The target is the LPS-assembly lipoprotein LptE from Comamonadaceae.

Target sequence: MARPSNRRSLLLAAPALLLAGCGFRLRQAPKFDFASLRIAGLEGNAVAVELRRELRLNGLPAVNGADPVPPPVNGVPAPGPDVVLTVLTDQRERAAVGQTAAGQIRELQLRVRFRFRLRSADGRDLIDETEILIERELSFNETVALSKAAEEVRLYEDMTSDIVQQVVRRLATVKVR

Starting minibinder sequence: DEEEFFQNFVKENPDKAKRLKAIMKKWKDQGLTPATAKYTEDIGKLFLEIFPDLSESEAEIFQKMFEKAVNKD

The predicted pose of the binder on its target:
């Protein structure tokens, strides 16, 4: 007795799959309880650079400490940032964790270590020093070393994006007042 | 067919082939290995630019041919 129902169920499932894809694209952007952010410390390192880009894409003006200060308008200085995110560590770590007896590498461990804190403009701690550590393993063979070099680049990009999303989520929980 | 695949790439992408060979030669001259992060980043980024979707078997062919080309110089 399940024979006719299976075909109807399959037809109904197809629109749901399409809606799930659209729903993913419609995920709400994070909302922040502050209007601007400055990144300080290791602001030129890989995670920090990607974090600034992601914050700007989410509508939060994010500047580096090294960025030019806007000139005054009618003698009025531009407002300073509401919060300061200080990057304390932005570091890639890479180790051979599997080798043959001849010393040929067979496995690498890749790690990104990111430490940061967040303070209000008046110096109040909003996020205490926090460390995010992401690890990935990469199999290796010298005969495909070029392909594995490309894969490593993609893995670091993925790890960086993961850390950035975690930081953005934490920033979205912050109350400045 | 390996040689033909490689020769077609070089014919269609002479500047990219020259860049990849030059980086591989620089790597060899400096004694850098796949364990060295700087070597891997430079080579990996260029390889992704040239071959975003290359299969592992195709990548093995390219590495063999480029290593032969670098070693002749």
């Amino acid at each position: 007795m399940a024979r006719p129902s299976n075909r109807r169920s399959l037809l109904l499932a197809a629109p749901a799959l399409l809606l799930a894809g659209c729903g993913f694209r419609l995920r709400q952007a994070p909302k922040f309880d502050f209007a601007s952010l400055r990144i300080a410390g290791l602001e030129g390192n890989a995670v920090a650079v990607e974090l600034r880009r992601e914050l700007r894409l989410n509508g939060l003006p994010a500047v580096n400490g090294a960025d030019p200060v806007p000139p005054p308008v009618n003698g009025v200085p531009a407002p300073g940032p509401d919060v300061v995110l200080t990057v304390l560590t932005d570091q890639r770590e890479r180790a051979a964790v599997g080798q043959t007896a001849a010393g040929q590498i067979r496995e690498l461990q890749l790690r990104v270590r990111f430490r940061f804190r967040l303070r209000s403009a008046d110096g109040r701690d909003l996020i205490d020093e926090t460390e995010i550590l992401i690890e990935r393993e990469l199999s290796f063979n010298e005969t495909v070393a070029l392909s594995k070099a490309a894969e490593e680049v993609r893995l670091y990009e993925d790890m960086t994006s993961d850390i950035v999303q975690q930081v953005v989520r934490r920033l979205a929980t912050v109350k400045v007042r | 067919d390996e040689e033909e695949f490689f020769q077609n790439f070089v014919k269609e992408n002479p500047d990219k082939a020259k860049r990849l060979k030059a980086i591989m030669k620089k790597w060899k001259d400096q004694g850098l290995t796949p364990a060295t992060a700087k070597y891997t980043e430079d080579i990996g980024k260029l390889f992704l630019e040239i071959f975003p979707d290359l299969s592992e078997s195709e990548a093995e062919i390219f590495q063999k041919m480029f290593e032969k080309a670098v070693n002749k110089d």

All structures and binding outcomes here are computed predictions, not measurements.

## Mutant 1: Ala59→Gln

Ala59, in the binder's fourth helix, rests against target Ser147. Once it becomes Gln, the binder is predicted to grip more loosely than the incumbent, which is the starting design. No reliable binding arrangement emerges. Perhaps the long side chain has no room where a methyl group fits.

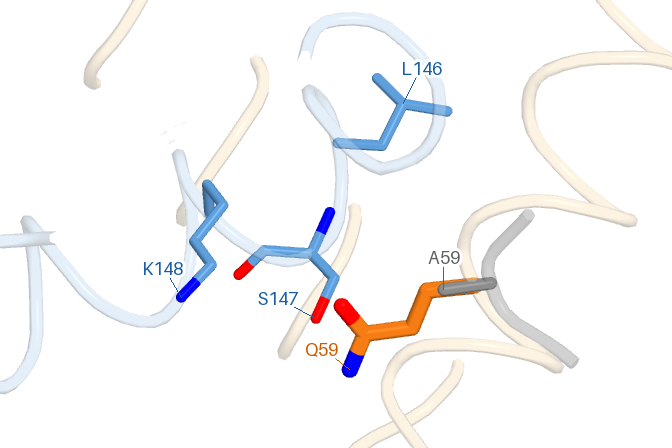
Ala59→Gln overlaid on the incumbent's pose near target Leu146, Ser147 and Lys148, with the old side chain gray, the new one orange and target residues blue. Here and below, any dashes link polar atoms that lie close in one sampled model; some don't hold up in repeat predictions, and the text doesn't count them.

## Mutant 2: Gly44→Leu

Gly44, in the binder's third helix, just brushes target Ala149, Ala150 and Val153. There is reason to expect that Leu here makes binding much weaker. The model cannot place the mutant with confidence. Glycine lets helices approach closely, and leucine probably wedges them apart.

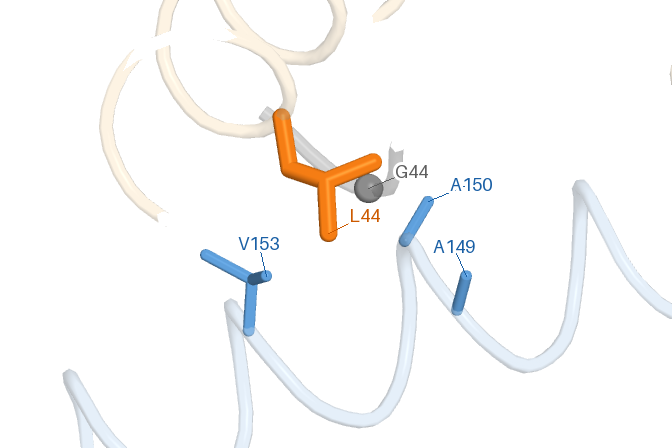
Gly44→Leu beside target Ala149, Ala150 and Val153.

## Mutant 3: Leu48→Ala

One turn along, binder Leu48 lies against target Ala150, Val153 and Arg154. For predicted binding, shortening it to Ala is detrimental. The binder's position becomes uncertain, likely because a methyl group cannot cover the nonpolar patch that leucine does.

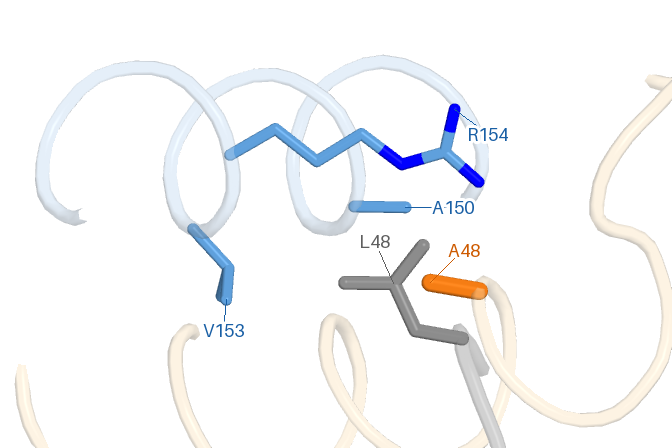
Leu48→Ala with target Ala150, Val153 and Arg154.

## Mutant 4: Ala59→Pro

This mutation returns to the binder alanine facing target Ser147. Applied to this binder, Ala59→Pro is predicted to be detrimental, and no dependable pose is found. Proline lacks the amide hydrogen needed for helical hydrogen bonding, so it may distort the fourth helix.

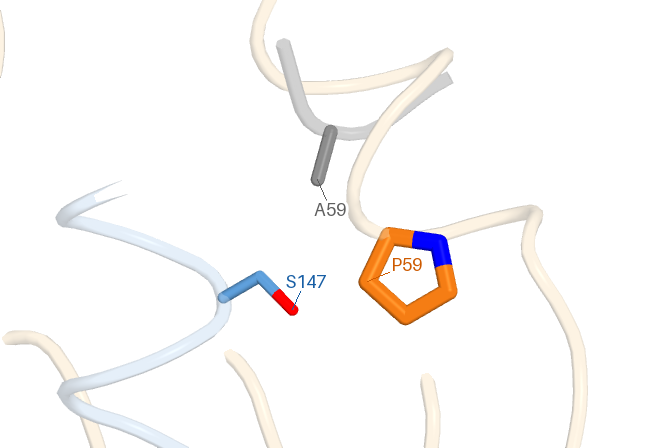
Ala59→Pro opposite target Ser147.

## Mutant 5: Gly44→Pro + Phe47→Asn + Glu56→Gln + Glu60→Ala

Let's talk about these four together. In the third helix, Gly44 skims the target helix and Phe47 covers target Leu146, Ser147 and Ala150. In the fourth, Glu56 meets target Val144, and Glu60 meets target Thr143 and Val144.

The combination is predicted to hurt binding badly, leaving no trustworthy complex. A proline inside a helix and a polar residue on a greasy patch are both suspects, but neither is tested alone.

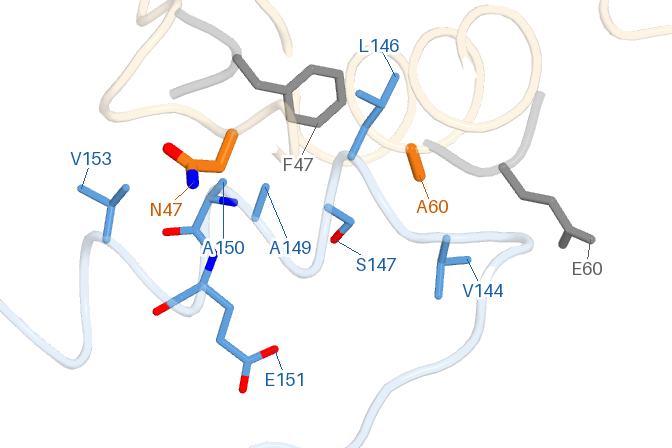
Phe47→Asn and Glu60→Ala overlaid on the incumbent's pose, with target residues including Val144, Leu146, Ser147 and Ala150.

## Mutant 6: Glu56→Asp

Binder Glu56 leans on Val144, in the loop leading into the target helix. With Asp in its place, the binder is expected to grip about as tightly as the incumbent. The shorter side chain leaves Val144 and only grazes target Ser147, suggesting that the original contact contributes little.

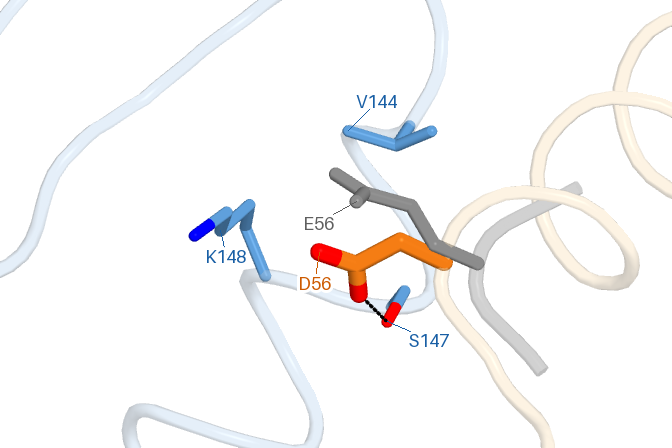
Glu56→Asp near target Val144, Ser147 and Lys148.

## Mutant 7: Pro52→Gly

Pro52 ends the binder's third helix, where its backbone hydrogen-bonds to target Arg154. There is reason to expect that Gly makes binding stronger, and this mutant becomes the incumbent.

The hydrogen bond survives, but the pose shifts. Binder Trp27 and Pro34 gain contact with target Leu146, and binder Ala35 takes over from Pro34 against target Phe140. Pro34 also loses its backbone bond to target Arg94, while binder Thr40 leaves target Ala149. Glycine's flexibility may let the binder settle more comfortably.

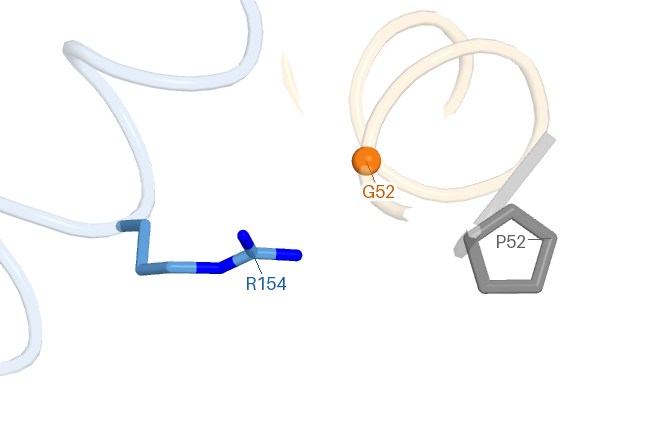
Pro52→Gly next to target Arg154.

## Mutant 8: Glu41→Arg + Phe51→Trp + Asp53→Glu + Glu60→Arg

In the incumbent, Glu41 has no steady target partner, Phe51 sits against target Leu146 and Ser147, and Asp53 forms a salt bridge with target Arg154. Glu60 touches target Thr143 and Val144.

For predicted binding, the set is severely detrimental, and the model finds no convincing placement. Tryptophan might crowd the interface, or the two charge reversals might disturb it. Their effects cannot be separated.

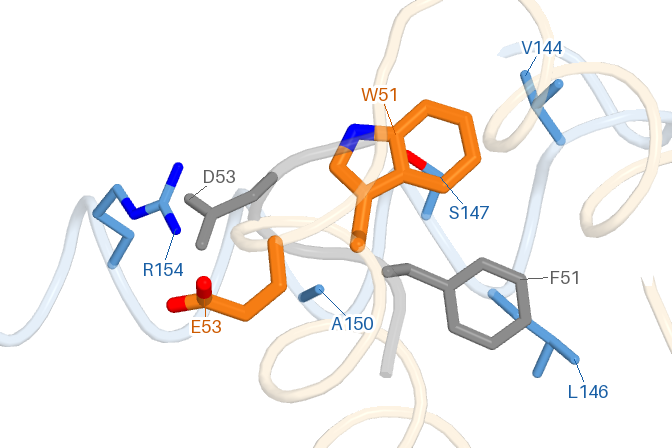
Phe51→Trp and Asp53→Glu overlaid on the incumbent's pose, with target Val144, Leu146, Ser147, Ala150 and Arg154.

## Mutant 9: Phe47→Leu

Binder Phe47 now contacts target Leu146, Ala149 and Ala150. Applied to this binder, Phe47→Leu is predicted to be beneficial, and it joins Gly52 in the incumbent.

Leu47 keeps Leu146 and Ala150 but gives up Ala149, while binder Tyr39 gains contact with target Leu146. A smaller side chain that is still hydrophobic plausibly lets its neighbors fit more closely.

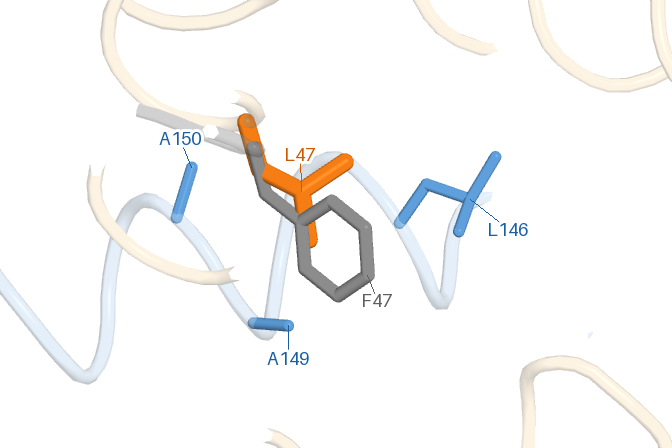
Phe47→Leu against target Leu146, Ala149 and Ala150.

## Mutant 10: Lys38→Glu

Consider Lys38, a binder loop residue with no lasting target contact. Reversing its charge leaves predicted binding essentially unchanged, so the incumbent stays. Glu38 finds no partner either, which probably explains the indifference.

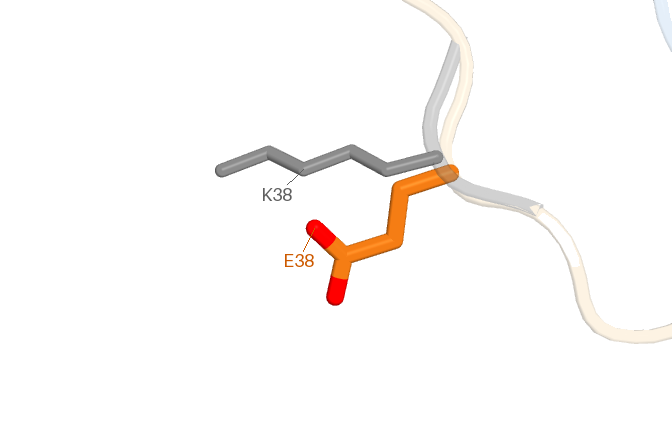
Lys38→Glu, with no target residue close enough to draw.

## Mutant 11: Met24→Leu

Met24 reaches from the binder's second helix to target Leu146. Once it becomes Leu, the binder is predicted to hold on about as tightly as the incumbent, and the mutation is not kept. Leu24 makes the same contact, so either medium-sized hydrophobic residue seems adequate.

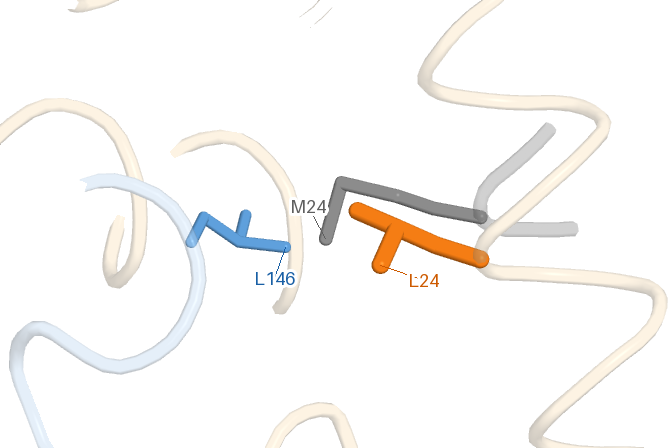
Met24→Leu beside target Leu146.

## Mutant 12: Ser57→Glu

Ser57, in the binder's fourth helix, does not consistently touch the target. There is reason to expect that Glu makes binding neither stronger nor weaker, and the incumbent stands. The new carboxylate also stays clear of the target, presumably facing solvent.

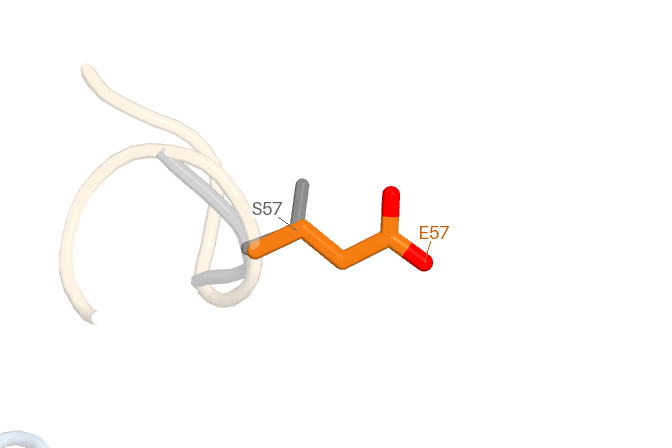
Ser57→Glu, with no target residue within drawing range.

## Mutant 13: Glu56→Leu

In the incumbent, Glu56 makes only glancing contact with target Val144. For predicted binding, Leu here is neutral, and it is not carried forward.

Leu56 does settle against Val144, but binder Gln63 loses contact with target Thr143. The two changes may offset each other, although the similar result with Asp suggests that this position simply matters little.

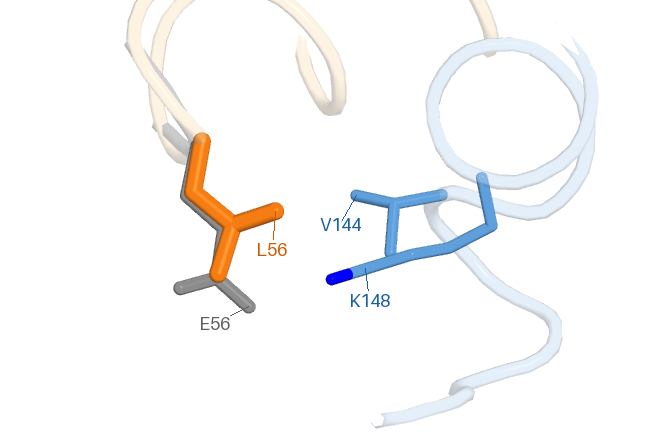
Glu56→Leu near target Val144 and Lys148.

## Mutant 14: Ala59→Gly

Binder Ala59 now lightly touches target Val144 and Ser147. Applied to this binder, Ala59→Gly is predicted to be strongly detrimental.

Gly59 grazes target Leu146 and Ser147, and the pose shifts. Binder Pro34 regains its backbone bond to target Arg94, but both Pro34 and binder Tyr39 lose target Leu146, and binder Ala35 loses target Glu142. Taken with the Gln and Pro results, this suggests that the site needs something both small and helix-stabilizing.

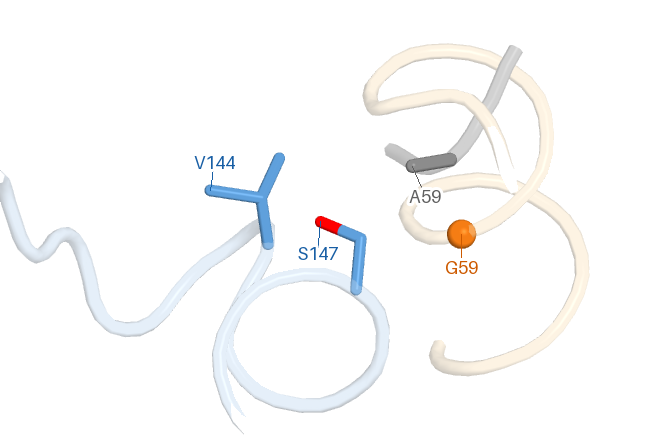
Ala59→Gly facing target Val144 and Ser147.

## Mutant 15: Lys26→Glu + Tyr39→Arg + Ile43→Thr + Asp53→Asn

Let's take these as a group. Binder Lys26 (second helix) and Ile43 (third helix) have no steady target contacts in the incumbent. In the binder's loops, Tyr39 lies against target Leu146 and Ala149, and Asp53 now only brushes target Arg154. Together the mutations are predicted to help binding, and all four are kept.

Arg39 forms a salt bridge with target Glu152, though it also sits near the like-charged target Arg94. Glu26, Thr43 and Asn53 have no regular target partners. Binder Pro34 gains target Ala145, and binder Ala35 gains a backbone bond to Arg94 while losing target Glu142. Binder Trp27 and Leu47 both lose target Leu146. The salt bridge is an appealing explanation, but no mutant isolates it.

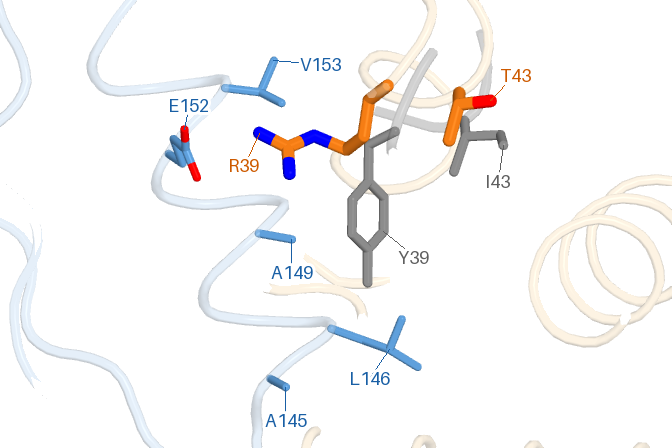
Tyr39→Arg and Ile43→Thr with target Ala145, Leu146, Ala149, Glu152 and Val153.

## The resulting design

The best design overall carries Lys26→Glu + Tyr39→Arg + Ile43→Thr + Phe47→Leu + Pro52→Gly + Asp53→Asn. It is predicted to bind far better than the start, with a confidently modelled interface.

Final sequence: DEEEFFQNFVKENPDKAKRLKAIMKEWKDQGLTPATAKRTEDTGKLLLEIFGNLSESEAEIFQKMFEKAVNKD

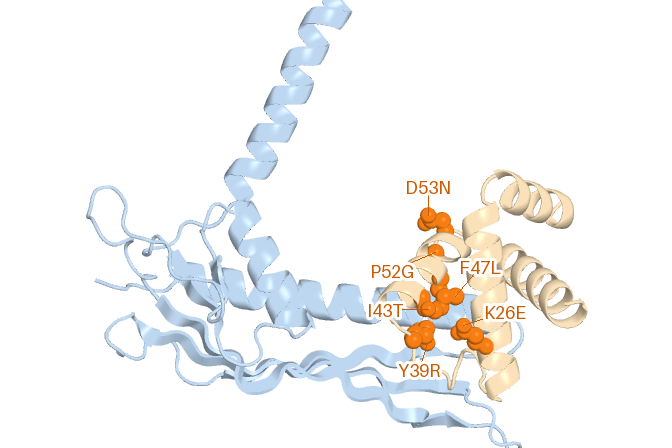
The final complex, with the target pale blue, the binder pale orange and side chains that differ from the start as orange spheres.

## What this target wants

The predictions favor a close, hydrophobic fit along the target helix from Ala145 to Arg154. Binder Met24, Pro34 and Phe51 surround target Leu146, and Leu serves equally well at 24. Binder Leu47 covers target Ala149 and Ala150 and is preferred over Phe. Binder Leu48 spans target Ala150, Val153 and Arg154, where Ala appears too small.

Polar contacts frame this patch. Binder Gln63, never mutated, hydrogen-bonds to the backbone of target Glu142, Ala145 and Leu146. Binder Ala35 bonds through its backbone to target Arg94 and lies against target Ile105 and Phe140. Arg at binder position 39 pairs with target Glu152, though its individual value is unknown.

The predictions also favor keeping Gly44 and Ala59 where the binder approaches the target closely, and Gly52 at the end of the third helix. Binder positions 38, 56 and 57 tolerate the individual substitutions tried. The changes to avoid are added bulk at 44 or 59, a trimmed side chain at 48, and proline or glycine at 59.